# Fitting a minibinder to a bacterial core-binding domain

This site poses a problem of mixed chemistry. Aromatic and aliphatic side chains, which favor burial, lie close to arginines, which need water or polar partners. A binder has to accommodate both on one face.

The target is a core-binding (CB) domain-containing protein from a Calditrichota bacterium, possibly just one domain of it: MNSYELINSYLDYLYHHQYPSQIIERRELTFNRFLKTYGELNHANIIDFMAANDFLRRRTYNLLKIDLICLLSFLRHHMLIDDSLFRQIDKEIDGF

The starting design is a 66-residue minibinder: NEDKEQLLRDFKFAKKKMEEFLKQGKKSEAEFIFEDAKNELSYYEDDDEEIVELAKEFLEELKKLL

Predicted starting complex, target first:
């Protein structure tokens, strides 16, 4: 699956399970900005995305981090990404 | 306060979904909802002490379901 399909699968999951609309809207906005700028969900692009948003207020920056962690956890749970890729990114997102 | 209302809403959602999955025998899915809730509630770790304590209590309550 390409990165657009992976993210849409997650957003569909959130809608299907009736997540609070504030969470869905926030995560959708985060991922649409990511894909518009980078096009592919990979280790290097995630680092660049977090670095590019380093200027934000701490709480706003932390929401972007939470959105990415939740996406990656979903993709791992459904076996849509490799465990090694998940662990690498998860470790580095914690350092952000 | 808006943070407290949002925290309560997020807790109620997670509890409801976890209980639904557990009733269906889907423990792995309930554990995923718990991990997702844990990540979301980490947003409040820098909040007022009352909100921080409430978030911790909510996570402990969710964990007891598992």

All structures and binding outcomes here come from computer prediction, not measurement. Each variant is built from, and compared with, the best design so far, called the working design. Substitutions are always in the binder.

## Variant 1

This variant combines Phe13→Tyr, Glu29→Pro and Ser42→Ala. Phe13, in the binder's first helix, rests against target Tyr19 and Pro20. In the second helix, Glu29 grazes target His77 and Ser42 grazes target Ile66.

If these substitutions are introduced, predicted binding weakens greatly, and they are discarded. No reliable complex emerges. Proline may disrupt the helix, but its effect cannot be separated from the others.

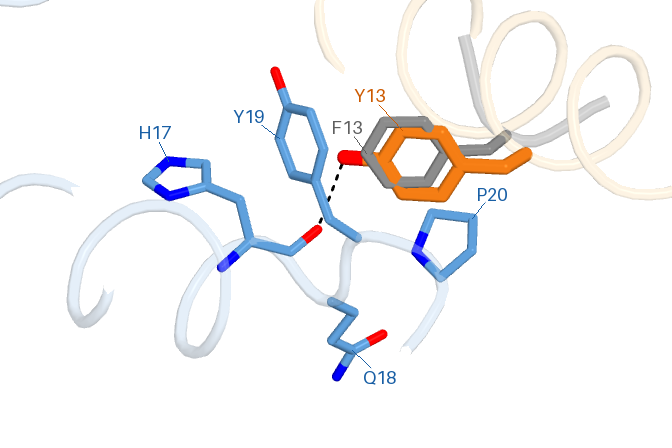
Phe13→Tyr beside target His17, Gln18, Tyr19 and Pro20, with the old side chain gray, the new one orange and target residues blue. Dashes in these pictures mark polar contacts in a single prediction; the discussion ignores those that don't recur across predictions.

## Variant 2

Phe13→His comes with Glu40→Gln and Tyr43→Val, both in the second helix. Phe13 contacts target Tyr19 and Pro20. Glu40 lies against target Ile23 and forms salt bridges with Arg26 and Arg27, while Tyr43 covers target Arg59 and Leu63.

The substitutions leave the predicted hold looser, so the working design stands. His13 adds a hydrogen bond to the backbone of target His17, and Gln40 trades salt bridges for hydrogen bonds. Val43 touches target Leu63 and Ile66 but misses Arg59. Losing the broad ring is a plausible cost, though not an isolated one.

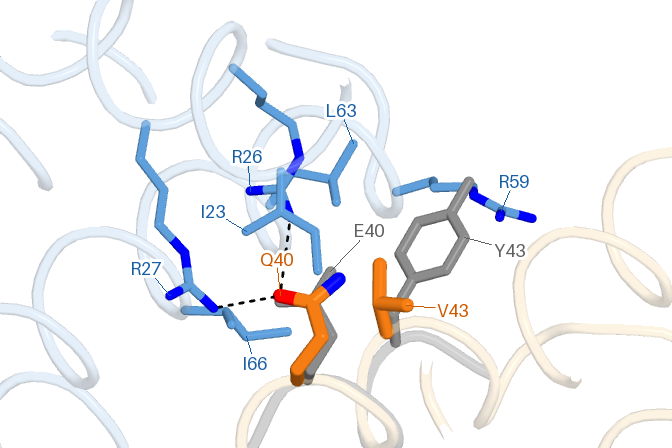
Glu40→Gln and Tyr43→Val near target Ile23, Arg26, Arg27, Arg59, Leu63 and Ile66.

## Variant 3

Asp36→Glu is paired with Glu40→Gln. Asp36, in the second helix, packs against and hydrogen-bonds to target Tyr19. Both acids form salt bridges with target Arg27, and Glu40 also reaches Arg26 and Ile23.

The predicted effect on binding is neutral, and neither substitution is kept. Glu36 preserves the aspartate's contacts, while Gln40 retains only a hydrogen bond to target Arg27. A neutral polar group may suffice at position 40, at least with an acid nearby.

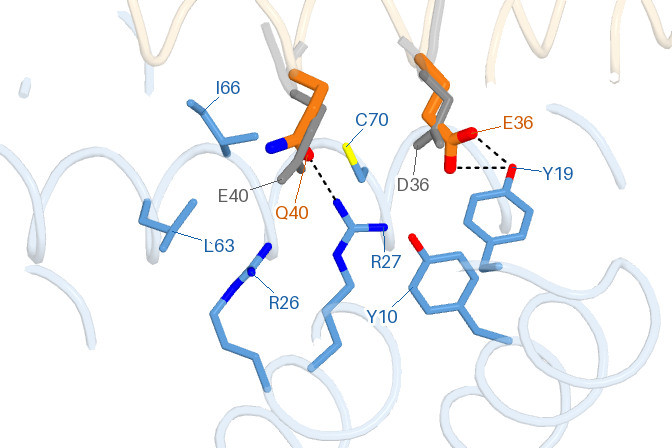
Asp36→Glu and Glu40→Gln near target Tyr19, Arg26 and Arg27.

## Variant 4

Phe32→Tyr adds a hydroxyl to a second-helix ring nestled among target Tyr13, Ser73, Phe74 and His77.

This variant is a keeper: it is predicted to bind better and becomes the working design. Tyr32 touches the same residues, so the contacts do not explain the gain.

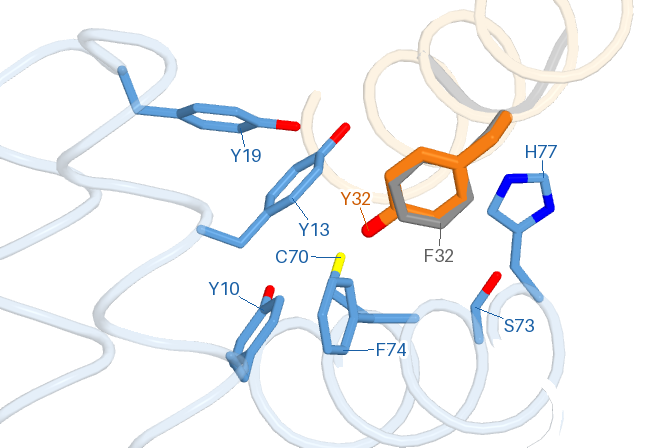
Phe32→Tyr among target Tyr13, Ser73, Phe74 and His77.

## Variant 5

Arg9→Gln, Tyr32→Phe and Asp36→Ile come together. Arg9, in the first helix, brushes target Pro20 and Gln22. Tyr32 sits in the aromatic patch around target Phe74, and Asp36 bonds to target Tyr19 and Arg27.

With these substitutions, computed binding falls sharply, and they are set aside. The binder finds no convincing placement. Since Phe32 served in the starting design, suspicion falls on the other changes, particularly an isoleucine that cannot replace the aspartate's polar bonds.

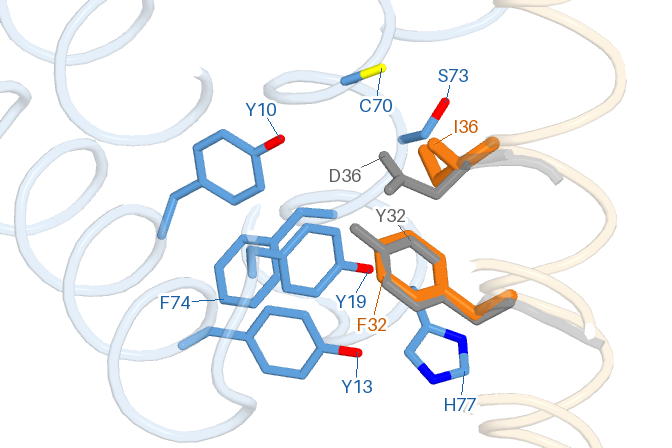
Tyr32→Phe and Asp36→Ile near target Tyr13, Tyr19, Cys70 and Phe74.

## Variant 6

Phe13→His and Lys17→Leu alter the first helix, alongside Tyr32→Phe. Phe13 leans on target Tyr19 and Pro20, Lys17 touches and hydrogen-bonds to target His17, and Tyr32 occupies the aromatic patch.

Together they leave the modelled hold tighter, and all are carried forward. Binder His13 keeps the old packing and adds hydrogen bonds to the backbone of target His17 and Gln18. Binder Leu17 packs against target His17 and Tyr19, while Phe32 keeps the same neighbors. A better fit around the target's Gln18–Tyr19 loop may explain the gain, but no single substitution can claim it.

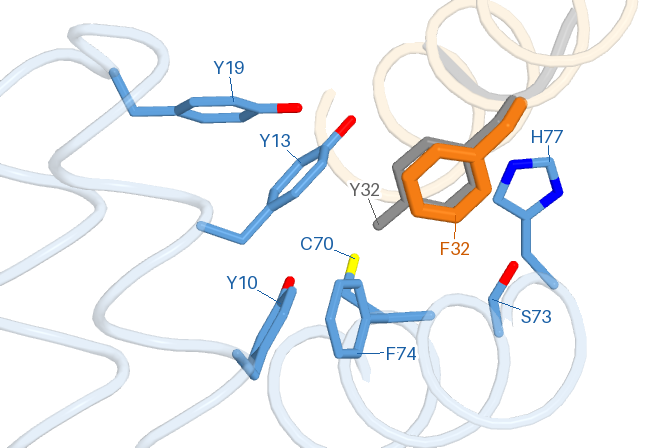
Tyr32→Phe among target Tyr13, Ser73, Phe74 and His77.

## Variant 7

Asp36→His and Asn39→Ile sit a helical turn apart. Asp36 bonds to target Tyr19 and Arg27, while Asn39 now only skims target Ile66, Ile69 and Cys70.

The predicted effect is positive, and both join the working design. His36 gives up the salt bridge but hydrogen-bonds to target Tyr10 and packs against Tyr10, Tyr19 and Cys70. Ile39 settles onto the nonpolar patch that asparagine skimmed. Together they probably bury more surface while keeping a polar link.

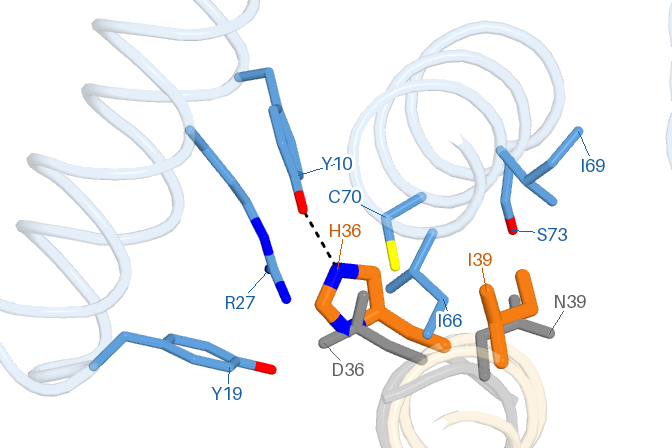
Asp36→His and Asn39→Ile near target Tyr10, Tyr19, Ile66, Ile69 and Cys70.

## Variant 8

Tyr43→Phe removes a hydroxyl. Tyr43 currently hydrogen-bonds to target Arg59 and packs against Arg59, Leu63 and Ile66.

This variant brings no predicted gain or loss, so Tyr43 stays. Phenylalanine keeps the packing without the hydrogen bond, suggesting that the ring matters more than the hydroxyl.

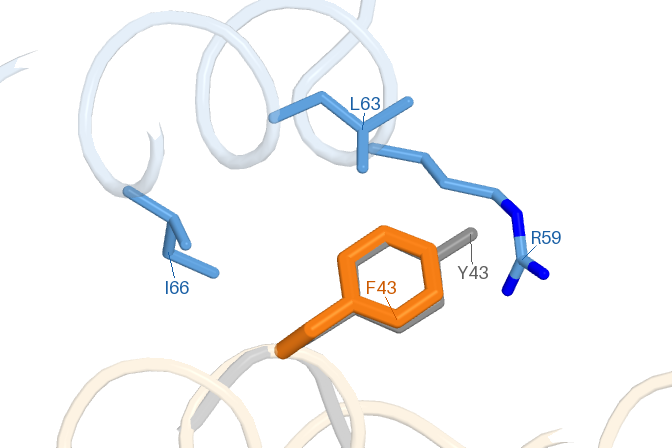
Tyr43→Phe beside target Arg59, Leu63 and Ile66.

## Variant 9

Glu40→Lys reverses the charge of a side chain that lies against target Arg27 and forms a salt bridge with it.

If lysine is introduced, binding is predicted to weaken greatly, so Glu40 remains. Lys40 merely grazes target Ile23 and Ile66, and binder Ile33 loses contact with target Tyr13. The likely cause is that attraction to the arginine has become repulsion.

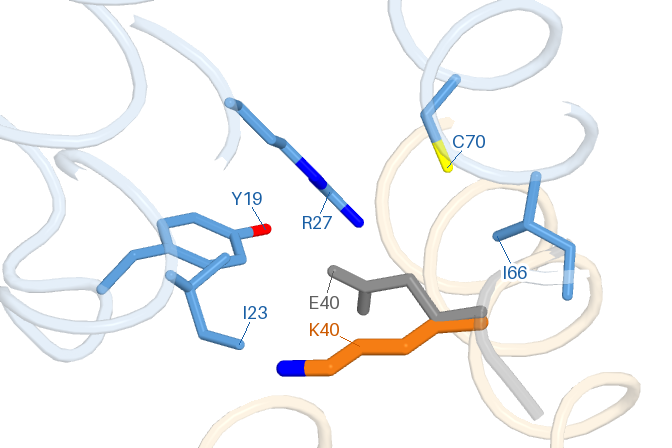
Glu40→Lys near target Ile23, Arg27 and Ile66.

## Variant 10

His13→Leu replaces a ring that hydrogen-bonds to the backbone of target His17 and Gln18 and touches Gln18 and Tyr19.

The substitution leaves the predicted hold about as it was, and His13 is retained. Leu13 packs only against target Tyr19. Nonpolar contact may compensate for the lost hydrogen bonds, which appear dispensable.

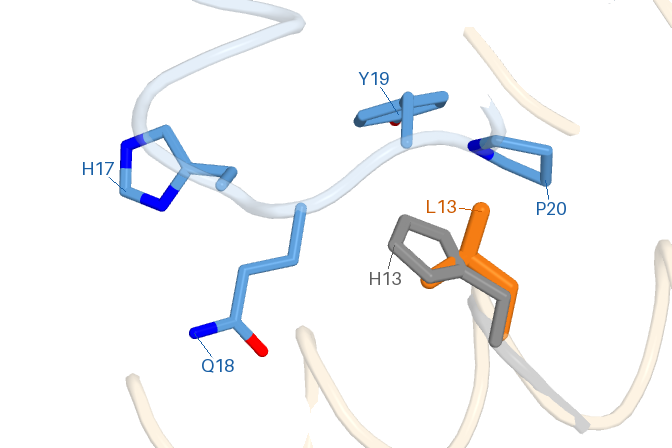
His13→Leu beside target His17, Gln18, Tyr19 and Pro20.

## Variant 11

His13→Glu and His36→Asp exchange histidines for acids. His13 engages the target's loop at Gln18 and Tyr19, while His36 contacts target Tyr10, Tyr19 and Cys70.

The computed effect is strongly negative, and both histidines stay. No dependable binding arrangement appears. Glutamate cannot donate hydrogen bonds to backbone carbonyls, and aspartate offers less packing surface. Earlier designs tolerate Asp36, however, so the cause may be Glu13 or the combination.

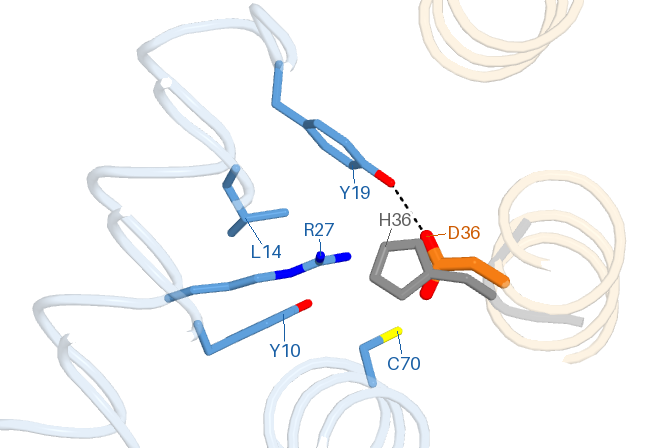
His36→Asp near target Tyr10, Tyr19, Arg27 and Cys70.

## Variant 12

Asp46→His alters the loop after the binder's second helix, where Asp46 lies against target Arg58 in a salt bridge.

This variant is dropped: it is predicted to bind worse. His46 only brushes target Arg59, and binder Asp47 loses its own salt bridge to that residue. Removing the acid probably loosens the loop from this positive edge.

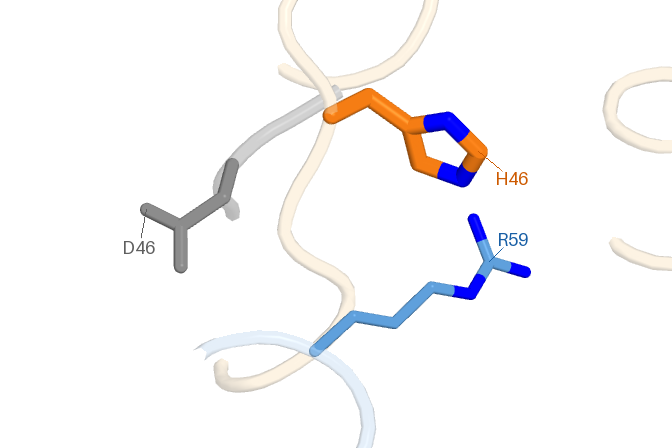
Asp46→His near target Arg59, with the old binder laid onto the new pose.

## Variant 13

Glu40→Leu puts a hydrocarbon side chain in place of the acid paired with target Arg27.

With leucine here, predicted binding weakens greatly, and Glu40 is kept. Leu40 scarcely reaches the arginine, and binder Ile33 again parts from target Tyr13. Repulsion cannot explain this loss, so Arg27 seems to need a polar partner, which glutamate and glutamine both supply.

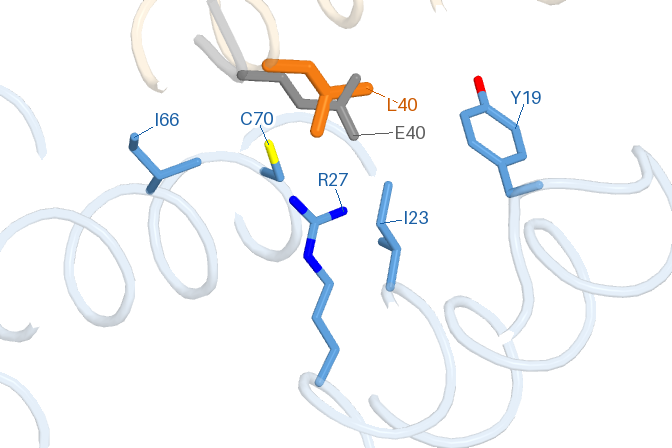
Glu40→Leu near target Tyr19, Ile23 and Arg27.

## Variant 14

Glu29→His, Phe32→Leu and Ile39→Leu all lie along the second helix. Glu29 now hydrogen-bonds to target His77, Phe32 fills the aromatic patch, and Ile39 covers target Ile66, Ile69 and Cys70.

They leave the expected hold far looser and are rejected. The complex cannot be modelled with confidence. Losing the ring at position 32 is a reasonable suspect, but either other change could contribute.

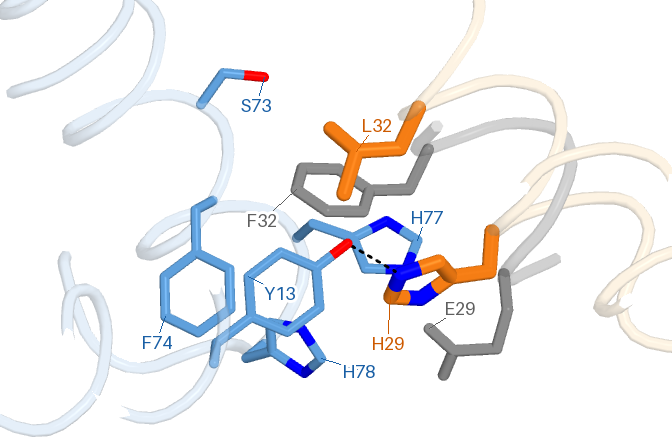
Phe32→Leu and Glu29→His near target Tyr13, Ser73, Phe74 and His77.

## Variant 15

Phe32→Tyr accompanies Glu40→Arg. Phe32 contacts target Tyr13, Ser73, Phe74 and His77, while Glu40 pairs with target Arg27.

The predicted effect is strongly negative, and the working design stands. No trustworthy placement results. Tyr32 helped in an earlier background and Lys40 hurt on its own, so a positive charge facing target Arg27 is the likelier cause.

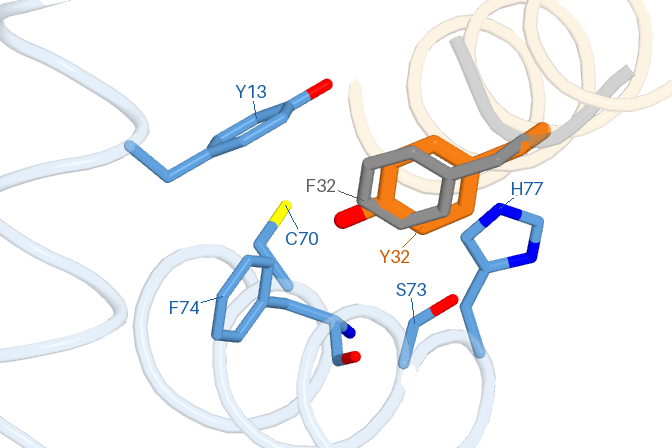
Phe32→Tyr near target Tyr13, Ser73, Phe74 and His77.

## Variant 16

Asp47→Ser replaces the loop acid that forms a salt bridge with target Arg59.

This variant shows neither gain nor loss in predicted binding, so Asp47 remains. Ser47 hydrogen-bonds to the same arginine, while binder Tyr43 loses its hydrogen bond there. A neutral polar contact appears sufficient at position 47.

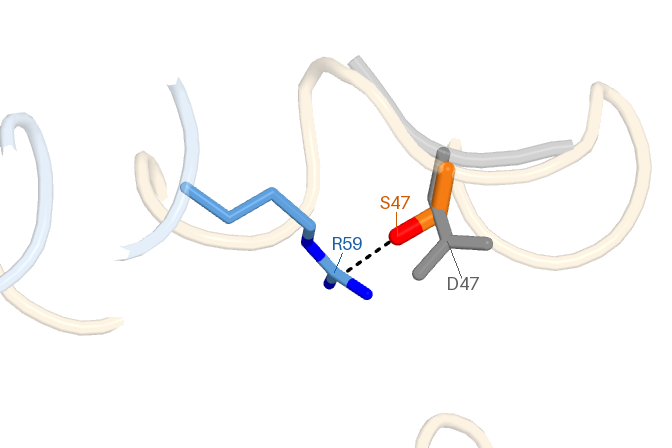
Asp47→Ser beside target Arg59.

## Variant 17

Ser42→Glu is combined with Asp46→Thr. Ser42 lightly touches target Ile66, and Asp46 pairs with target Arg58.

If both are introduced, modelled binding weakens, and neither is kept. The new side chains make no lasting target contact, and binder Tyr43 leaves target Arg59 and Leu63. Binder Tyr44 and Glu45 gain hydrogen bonds to target Arg59 and Asn62, respectively, apparently without compensating. The loss fits a need for Asp46, though Glu42 may share responsibility.

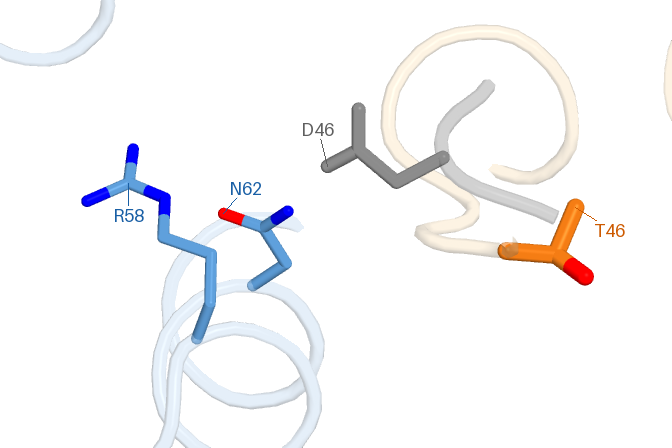
Asp46→Thr near target Arg58 and Asn62.

## Variant 18

His13→Trp, Leu17→Lys and Tyr43→Phe come together. Binder His13 and Leu17 contact target His17, Gln18 and Tyr19 between them, while Tyr43 covers target Arg59, Leu63 and Ile66.

The substitutions leave the predicted hold far looser and are discarded. No credible complex is obtained. Phe43 is neutral alone and Lys17 was tolerated earlier, so tryptophan crowding the target's loop is a plausible but unproven explanation.

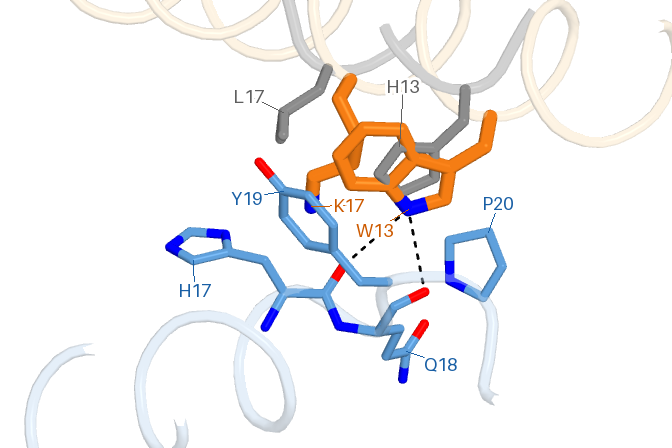
His13→Trp and Leu17→Lys beside target His17, Gln18, Tyr19 and Pro20.

## What this target wants from a binder

The best design is variant 7, which differs from the start by Phe13→His, Lys17→Leu, Asp36→His and Asn39→Ile. It is predicted to bind far better than the starting design, with a confidently modelled interface.

Its sequence is: NEDKEQLLRDFKHAKKLMEEFLKQGKKSEAEFIFEHAKIELSYYEDDDEEIVELAKEFLEELKKLL

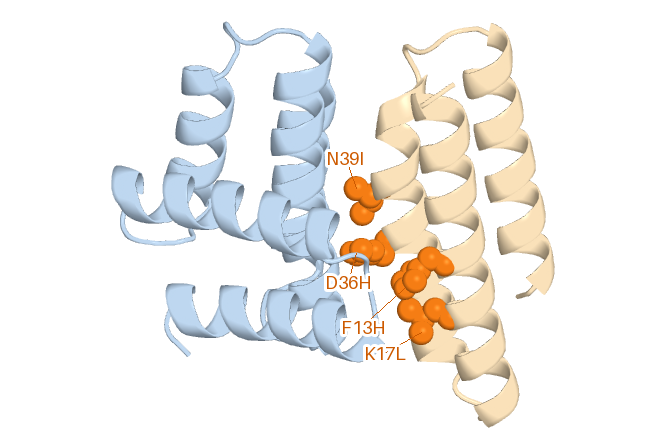
The final complex, with the target pale blue, the binder pale orange and side chains that differ from the start as orange spheres.

The predictions favor a second helix that carries most of the packing. Binder position 32 suits phenylalanine or tyrosine against the patch around target Phe74, and position 43 suits either ring over target Arg59, Leu63 and Ile66. Between them, His36 and Ile39 are favored as a pair, placing a hydrogen-bonding ring by target Tyr10 and a nonpolar side chain on Ile66, Ile69 and Cys70.

On the first helix, the predictions favor histidine or leucine at position 13, alongside Leu17, against target Tyr19 and its neighbors. Tyrosine, tryptophan and glutamate at 13 merit caution, although each appears only with other changes.

The target's arginines call for polar partners. The predictions favor binder Glu40 opposite Arg27 and Asp46 opposite Arg58, while position 47 accepts aspartate or serine opposite Arg59. They argue against giving up Asp46 and, most clearly, against a positive or purely nonpolar side chain at position 40.